# A minibinder against a Dyadobacter response regulator receiver protein

The starting design is a helical minibinder of 76 residues, set against a response regulator receiver protein from Dyadobacter.

Target: MKRNTVIIADDDADDRYLIGEALNIVGQRRKILEVEDGRELVDLLANDNPNPELILVDMNMPRMNGVEVLDAIQAFAGYGDVPKIVLSNDSQNAQKAYQAGADGFYTKPVTLDGYLDVARRILKKYLGGEPPKPLI

Starting design: MSKRERKRAILLELLRHRLRRELGSDELDEEDEEFLERLRRAINAHDGDSLADLFRELVRAVEERARRRRRRRRRR

Structure prediction before any mutation:
Amino acid sequence: MKRNTVIIADDDADDRYLIGEALNIVGQRRKILEVEDGRELVDLLANDNPNPELILVDMNMPRMNGVEVLDAIQAFAGYGDVPKIVLSNDSQNAQKAYQAGADGFYTKPVTLDGYLDVARRILKKYLGGEPPKPLI
Amino acid sequence: MSKRERKRAILLELLRHRLRRELGSDELDEEDEEFLERLRRAINAHDGDSLADLFRELVRAVEERARRRRRRRRRR
């Protein structure tokens, strides 16, 4: 079955909403599954078998940071080929993210255009084969 | 500009983008800009830590405005 689900793990509801909307502006409509921390992510993967095409992880979540989340995902069979992308307020976290198994890293943008640019880069690099959505 | 002010500005730009998309036009008239100004004031008046619930309400308002404007174009 074709995957069209994106999981977003971030404790900030506005940040989750902004990147999710950016993806749906620049690409085809996707189901967005949101979790607020790493425990919820682990529970989702363990209980629901969501079959995501992409997992976006915030680096600095309370309880479970992005490194701990990436490590926990590796314990599940079947998610190794799913791109795992870190979003962070601090670009200095890139090396930590890659060392923990991230497939990509982006600094959280501060403008709408920045979010659209990040979304386009994610679509092109990790969600290949999807035609871009026409802009009006 | 604080992080809160930046998020509010981004959300207003999302509502503007949504309105243009619903109308199929990059050009907004003066009444559309006044409508967006009212949304800006609602966003700025919001005291919560998150705008997600307010934003869902404002998206519905944008959709309703777009429907009414399309109806006016078609009346003769």
């Amino acid at each position: 079955m074709k995957r069209n689900t994106v999981i977003i793990a971030d404790d900030d509801a506005d940040d989750r909403y902004l990147i999710g909307e950016a993806l749906n502006i620049v690409g085809q409509r996707r189901k967005i599954l949101e979790v607020e921390d790493g425990r919820e992510l682990v529970d989702l993967l363990a209980n629901d078998n969501p079959n995501p095409e992409l997992i976006l992880v915030d680096m600095n979540m309370p309880r479970m940071n992005g490194v701990e989340v990436l490590d926990a995902i590796q314990a599940f069979a079947g998610y190794g080929d799913v791109p795992k992308i870190v979003l962070s307020n601090d670009s200095q976290n890139a090396q930590k993210a890659y060392q923990a198994g991230a497939d990509g890293f982006y600094t959280k943008p501060v403008t709408l255009d920045g979010y659209l640019d990040v979304a386009r880069r994610i679509l092109k690099k990790y969600l290949g084969g999807e035609p871009p959505k026409p802009l009006i | 500009m604080s992080k809160r002010e930046r998020k509010r500005a981004i959300l207003l730009e999302l509502l503007r983008h949504r309105l243009r998309r619903e109308l199929g036009s990059d050009e907004l008239d003066e009444e559309d800009e006044e409508f967006l100004e009212r949304l800006r004031r609602a966003i700025n008046a919001h005291d919560g830590d998150s705008l997600a619930d307010l934003f869902r309400e404002l998206v519905r308002a944008v959709e309703e405005r777009a429907r009414r404007r399309r109806r006016r174009r078609r009346r003769r």

The binder's first helix lays Ile10, Leu11 and Leu14 across a hydrophobic patch that includes the target's Tyr17, Leu18 and Leu112, while its Lys7 forms salt bridges with the target's Asp12 and Asp15. At the start of the binder's third helix, backbone groups hydrogen-bond to the target's Asp14, and a turn later the binder's Phe55 rests against the target's Tyr17.

All structures and binding changes here are computed by a structure prediction model, and none is measured. Each round mutates the current lead, the best binder so far, and is judged against it.

Round 1. The predicted binding outcome for Ile10 to Phe is a large loss. In helix 1, Ile10 nestles among the target's Leu18, Val110, Thr111, Leu112 and Tyr115. With Phe, the model cannot place the binder reliably, which suggests that this pocket is too tight for an aromatic ring.

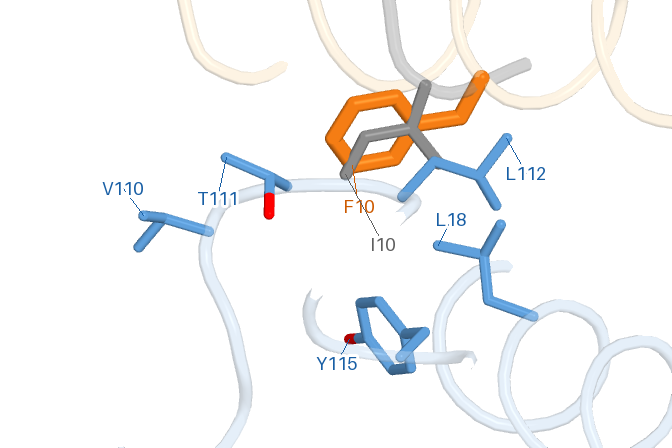
Ile10 to Phe among the target's Leu18, Val110, Thr111, Leu112 and Tyr115, with the old side chain gray, the new one orange and target residues blue. Here and below, any dashes link polar atoms that lie close in one sampled model; the discussion ignores those that don't recur across predictions.

Round 2. With Leu11 to Phe, Asp49 to Asn, Leu51 to Ile and Ala52 to Phe in place, the target is predicted to be engaged about as well as by the current lead. Phe11 adds the target's Asp14 to its contacts, Phe52 reaches the target's Tyr17, and Asn49 only grazes Asp14. Binder positions 51 and 52 keep their backbone hydrogen bonds. The added contacts bring no net benefit, and the lead stands.

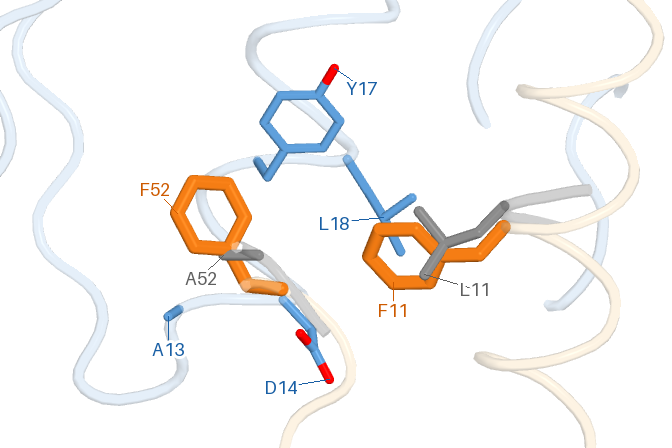
Leu11 to Phe and Ala52 to Phe beside the target's Ala13, Asp14, Tyr17 and Leu18.

Round 3. The binder bearing Leu14 to Asp, Asp26 to Phe, Ser50 to Tyr and Leu51 to Tyr is predicted to stick far worse than the current lead. No dependable complex emerges. Leu14 previously lay against the target's Leu112, and burying a carboxylate there is a plausible cause, though any of the four mutations could contribute.

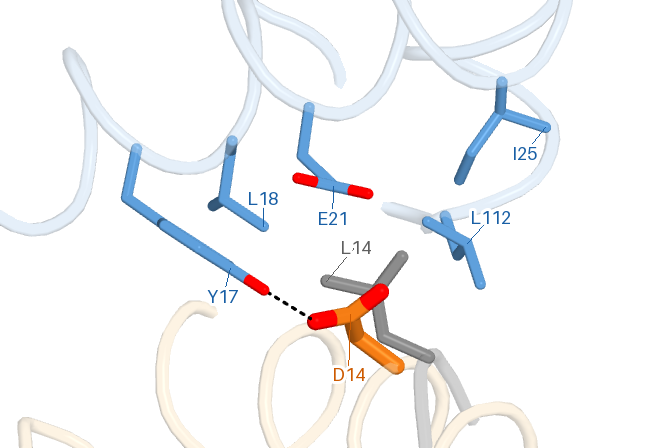
Leu14 to Asp near the target's Leu18, Glu21, Ile25 and Leu112.

Round 4. With Arg6 to Glu, Ile10 to Val, Phe55 to Tyr and Arg69 to His, the modelled binder appears to bind about as tightly as the lead. Glu6 still meets the target's Val110, Tyr55 still meets its Tyr17, and position 69 stays off the interface. The shorter Val10 loses the target's Val110, while the binder's Arg21 is no longer near the like-charged target Lys133. Small effects may cancel, and nothing is kept.

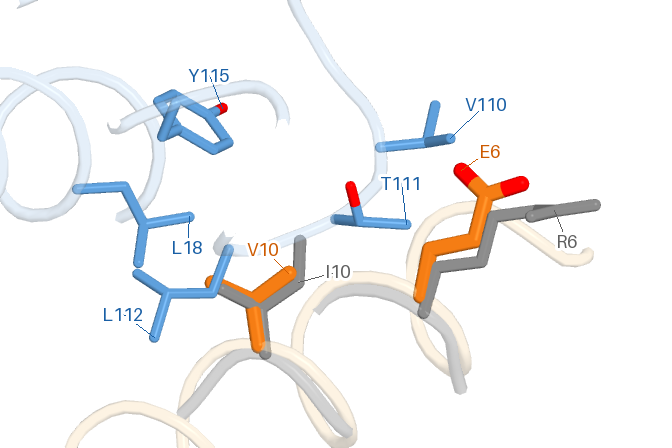
Ile10 to Val and Arg6 to Glu by the target's Leu18, Val110, Leu112 and Tyr115.

Round 5. Under Asp26 to Leu, the predicted affinity moves upward. This loop position only skimmed the target's last residue, Ile136, but Leu settles against it, and the binder's Leu51 also gains contact with the target's Asp14. A nonpolar side chain is probably a better neighbour for isoleucine than a carboxylate is. This variant becomes the current lead.

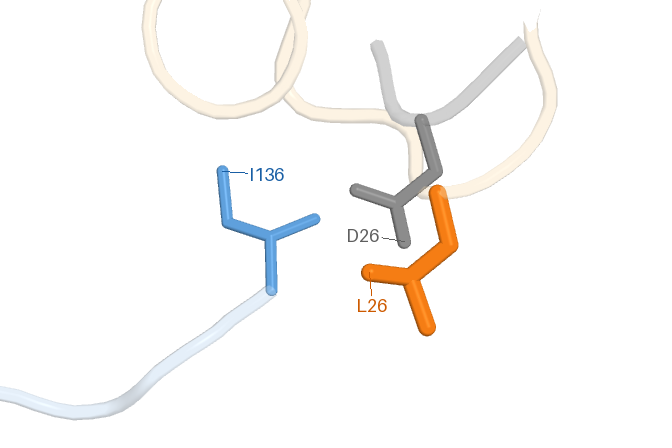
Asp26 to Leu beside the target's Ile136.

Round 6. The computed outcome for His17 to Asn with Leu51 to Arg is a loss. Asn17 gives up the target's Ile25 and only brushes its Leu112. Arg51 forms a salt bridge with the target's Asp14, but the backbone hydrogen bond and close packing that Leu had there are gone. The charge pair apparently fails to cover these losses.

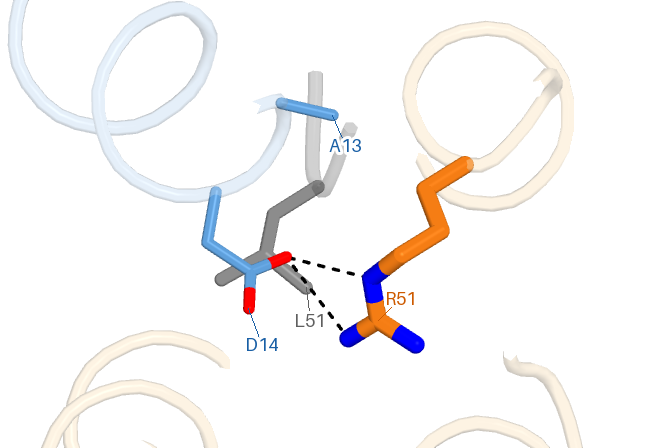
Leu51 to Arg near the target's Ala13 and Asp14, with the old binder laid onto the new pose.

Round 7. With Arg21 to Gly and Leu26 to Phe in place, the modelled target is engaged worse than by the current lead. Phe26 keeps the contact with the target's Ile136, Gly21 loses arginine's light touch on the target's Ile25, and the binder's Leu51 stops packing against the target's Asp14. Glycine may also loosen helix 1, but the two mutations cannot be separated.

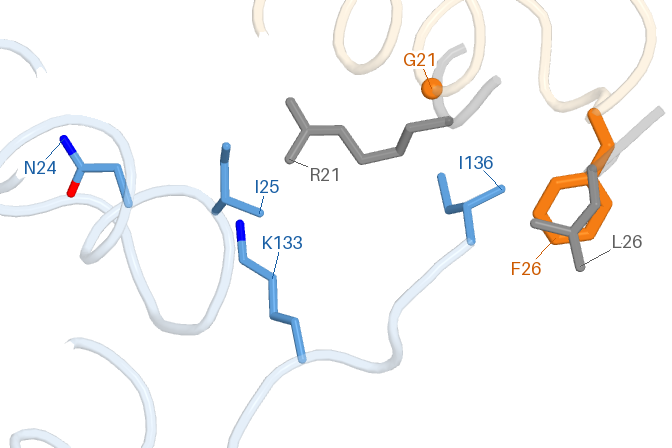
Leu26 to Phe and Arg21 to Gly near the target's Asn24, Ile25, Lys133 and Ile136.

Round 8. The binder bearing Leu14 to Phe is expected to stick worse than the current lead. Leu14 touches the target's Glu21 and Leu112, and the ring extends this to Leu18, Ala22 and Ile25. However, the binder's Ile10 loses the target's Leu112, and its Leu51 stops packing against the target's Asp14. The larger side chain seems to win its contacts by disturbing the fit elsewhere.

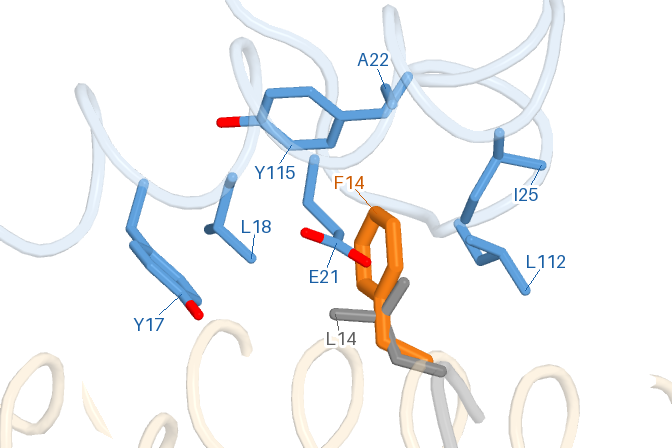
Leu14 to Phe among the target's Leu18, Glu21, Ala22, Ile25 and Leu112.

Round 9. With Arg20 to Ser and Ser25 to Arg, the binder is predicted to bind less tightly. Both positions lie at the rim and originally graze the target's Ile136. Ser20 still does, while Arg25 has no lasting partner. The binder even gains contacts with the target's Leu18 and Ala13, so the contacts do not explain the decline.

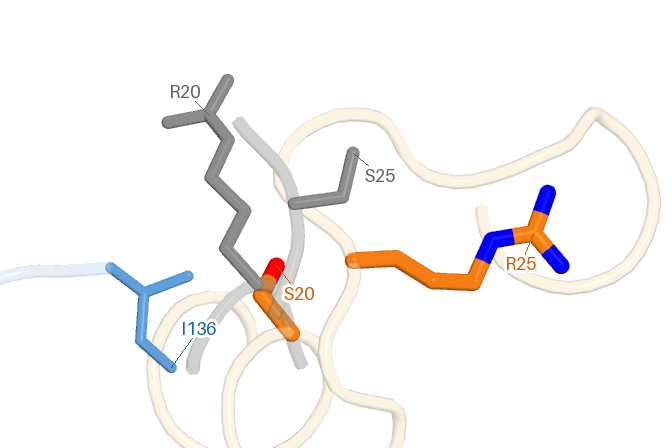
Arg20 to Ser and Ser25 to Arg near the target's Ile136.

Round 10. Under Glu13 to Arg and Phe55 to Leu, the computed affinity falls sharply. Glu13 lay against the target's Leu112 and Phe55 against its Tyr17, and the variant has no trustworthy docked arrangement. Either the charge reversal in helix 1 or the loss of aromatic packing from helix 3 could be responsible.

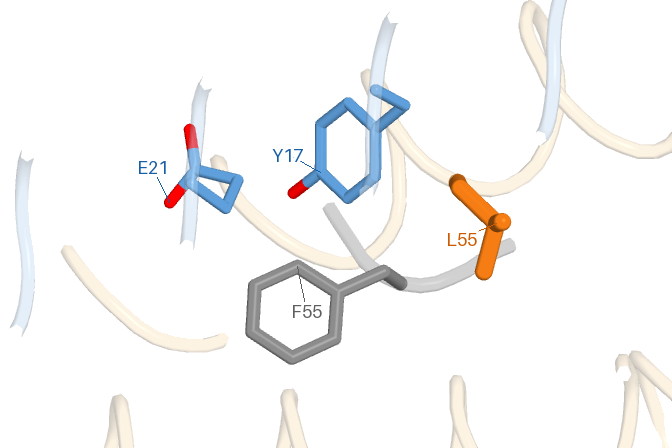
Phe55 to Leu near the target's Tyr17 and Glu21.

Round 11. The predicted outcome for Arg6 to Lys, Ile10 to Val, Arg20 to Met and Leu26 to Met is a loss. Lys6 keeps the target's Val110, both methionines meet its Ile136, and the binder's Arg21 hydrogen-bonds to the backbone of the target's tail. But Val10 loses the target's Val110 and Tyr115, the binder's Leu51 stops packing against the target's Asp14, and the binder's Arg18 nears the like-charged target Arg29. Gains at the edge seem not to offset these costs.

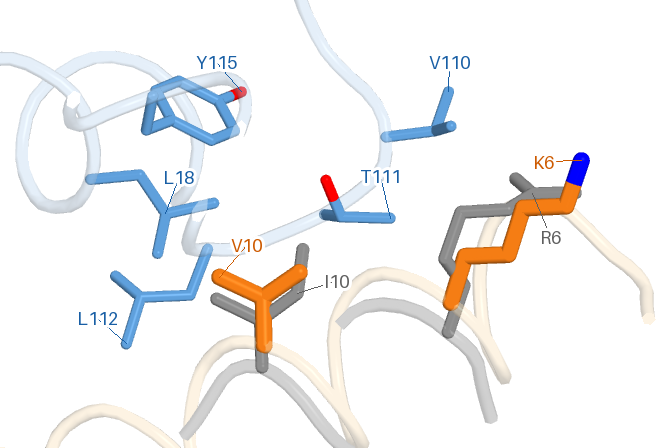
Ile10 to Val and Arg6 to Lys by the target's Leu18, Val110, Leu112 and Tyr115.

Round 12. With Arg6 to Gln, Leu11 to Phe, His17 to Asn and Leu51 to Phe in place, the target is predicted to be engaged better than by the current lead. Leu11 has no stable contact in that lead, whereas Phe11 spans the target's Asp14, Tyr17 and Leu18. Phe51 retains both the backbone hydrogen bond and the packing at Asp14, Gln6 keeps the target's Val110, and Asn17 leaves the interface. The binder's Lys7 shifts a salt bridge from the target's Asp15 to Asp14. The rings plausibly fill the space around Asp14, though no mutation can be credited alone, and all four carry forward.

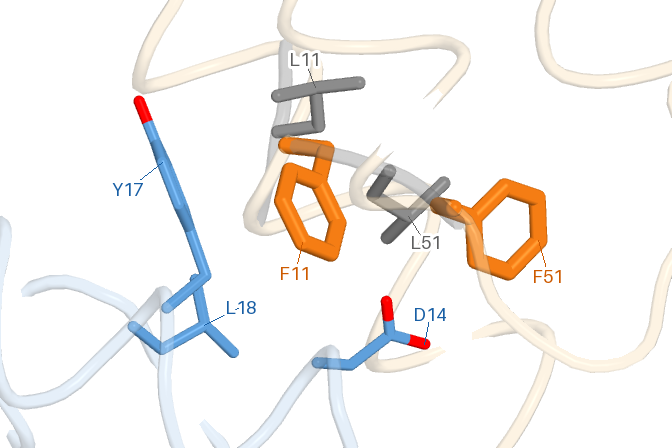
Leu11 to Phe and Leu51 to Phe against the target's Asp14, Tyr17 and Leu18.

Round 13. The binder bearing Gln6 to Glu and Phe55 to Tyr is predicted to stick about as well as the current lead. The two positions keep their respective target partners, Val110 and Tyr17, and the binder's Lys7 regains the target's Asp15. As in round 4, both mutations appear tolerated, but the lead is unchanged.

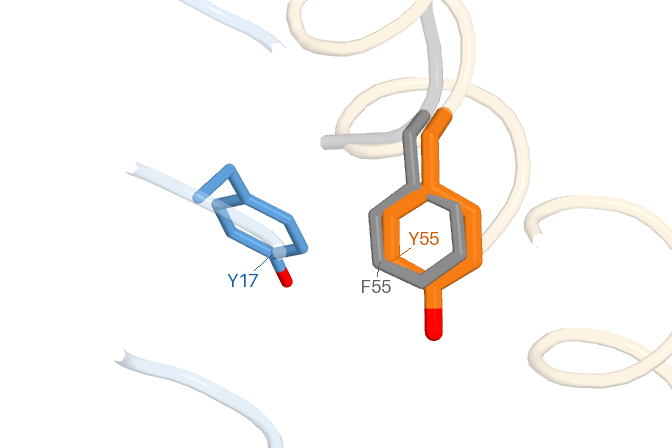
Phe55 to Tyr beside the target's Tyr17.

Round 14. With Ser25 to Asp and Ala61 to Glu, the modelled binder appears to bind more tightly. Neither the loop position nor the helix 3 position holds a target contact before or after. Elsewhere, the binder's Lys7 recovers its salt bridge with the target's Asp15, and the binder's Leu14 and Arg18 engage the target's Glu21, the latter through a salt bridge. The effect is presumably indirect, perhaps from acidic residues steadying an arginine-rich binder. Both mutations join the lead.

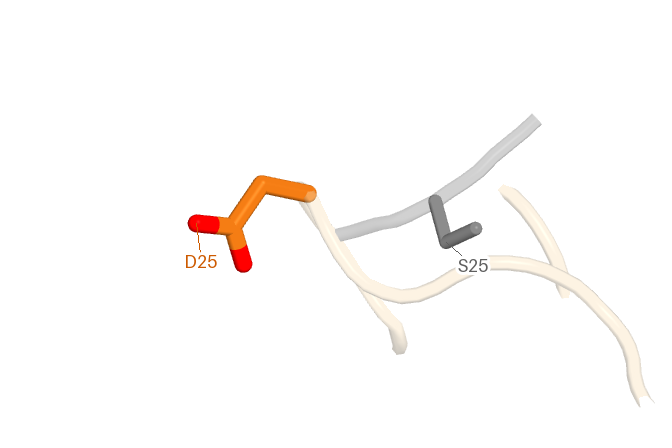
Ser25 to Asp, with no target residue close enough to be drawn.

Round 15. Under Lys7 to Arg, Ile10 to Val, Arg21 to Leu and Arg56 to Pro, the predicted affinity moves downward. Arg7 adds a salt bridge with the target's Asp14, but Val10 again loses the target's Val110. Leu21 forfeits arginine's salt bridge with the target's Glu21 and its contact with Ile25. Pro56 loses the target's Tyr17 and may also distort helix 3, so several causes are possible.

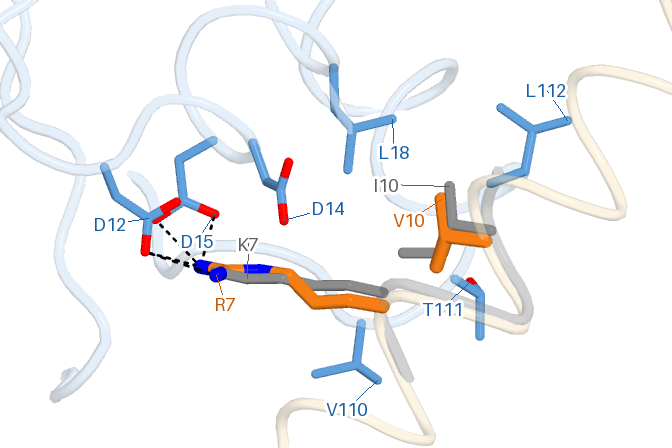
Ile10 to Val and Lys7 to Arg near the target's Asp12, Asp14, Asp15, Leu18 and Val110.

Round 16. The computed outcome for Phe51 to Arg is a large loss. Arg51 keeps the backbone hydrogen bond to the target's Asp14 but trades packing for a salt bridge. The binder's Lys7 stops packing against Asp14, its Arg18 loses the target's Glu21, its Arg21 loses the target's Ile25, and its Glu13 approaches the like-charged target Asp113. Nonpolar bulk at position 51 seems to seat the binder better than an opposite charge does.

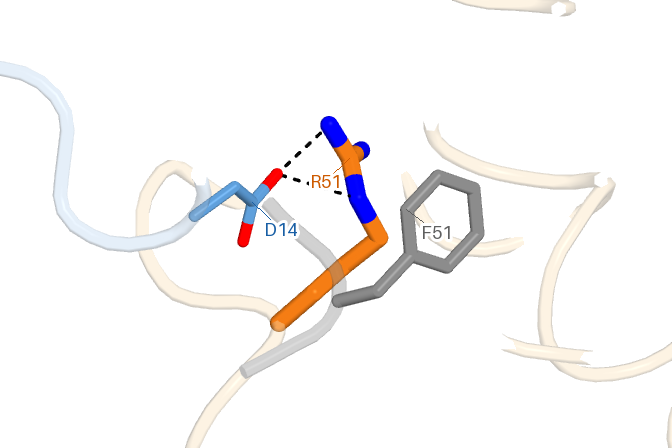
Phe51 to Arg beside the target's Asp14.

Round 17. With Phe51 to Ser in place, the target is predicted to be engaged worse than by the current lead. The backbone hydrogen bond to the target's Asp14 survives and the binder's Ser50 adds another, yet Ser51 no longer packs there. The binder's Ile10 and Arg21 also lose the target's Val110 and Ile25, respectively. Since a small neutral residue also suffers, missing hydrophobic packing probably explains part of arginine's penalty.

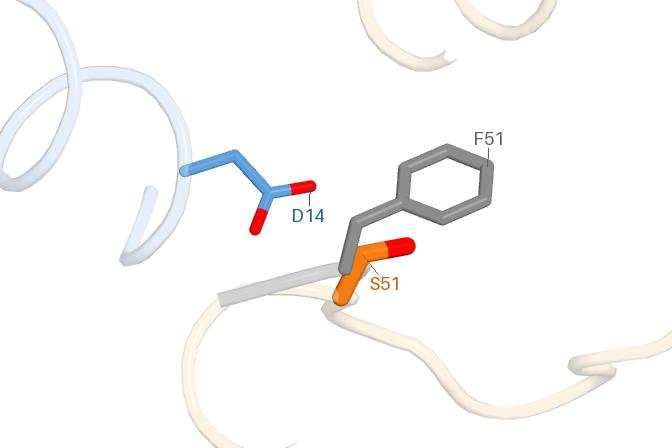
Phe51 to Ser beside the target's Asp14.

Round 18. The binder bearing Leu12 to Glu, Asp49 to Glu, Ser50 to Gly and Phe51 to Arg is expected to stick far worse than the current lead. Glu12 and Glu49 have no steady partners, and Gly50 only skims the target's Asp14. Arg51 again swaps packing for a salt bridge with Asp14. That mutation alone gave a large loss in round 16, and its companions do not rescue it.

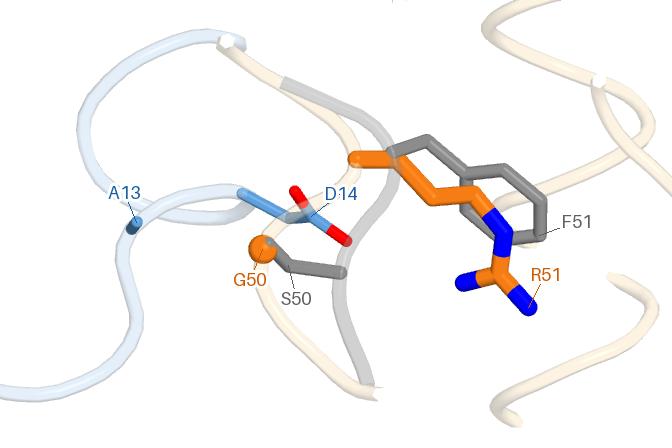
Phe51 to Arg and Ser50 to Gly near the target's Ala13 and Asp14.

The best design overall is the lead from round 14, which has a confidently modelled interface and is predicted to bind far better than the start. It carries Arg6 to Gln, Leu11 to Phe, His17 to Asn, Ser25 to Asp, Asp26 to Leu, Leu51 to Phe and Ala61 to Glu.

Final design: MSKREQKRAIFLELLRNRLRRELGDLELDEEDEEFLERLRRAINAHDGDSFADLFRELVREVEERARRRRRRRRRR

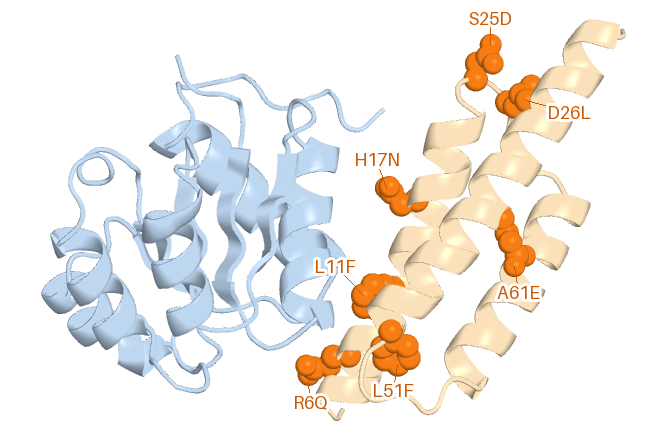
The whole final complex, with the target pale blue, the binder pale orange and side chains that differ from the start as orange spheres.

For this target, the predictions favor a fitted hydrophobic core with charged partners around it. Binder positions 10 and 14 suit Ile and Leu, respectively, against the patch around the target's Leu112. Phe at either is unfavorable, and Val10 never appears in an improved design. Aromatic rings fit at binder positions 11, 51 and 55, around the target's Asp14 and Tyr17, with Tyr apparently tolerated at 55. The target's Asp14 is best met by backbone hydrogen bonds from binder positions 51 and 52, together with a hydrophobic side chain at 51.

Around this core, the favored design pairs its Lys7 with the target's Asp12 and Asp15, and its Arg18 and Arg21 with the target's Glu21. Binder position 6 appears permissive. Leu is preferred to Asp at binder position 26, although its contact with the target's tail is not among the final design's main ones, and acidic residues at 25 and 61 help as a pair. The clearest things to avoid are oversized side chains at 10 and 14, and Arg or Ser at 51, even when they bring a new salt bridge or hydrogen bond.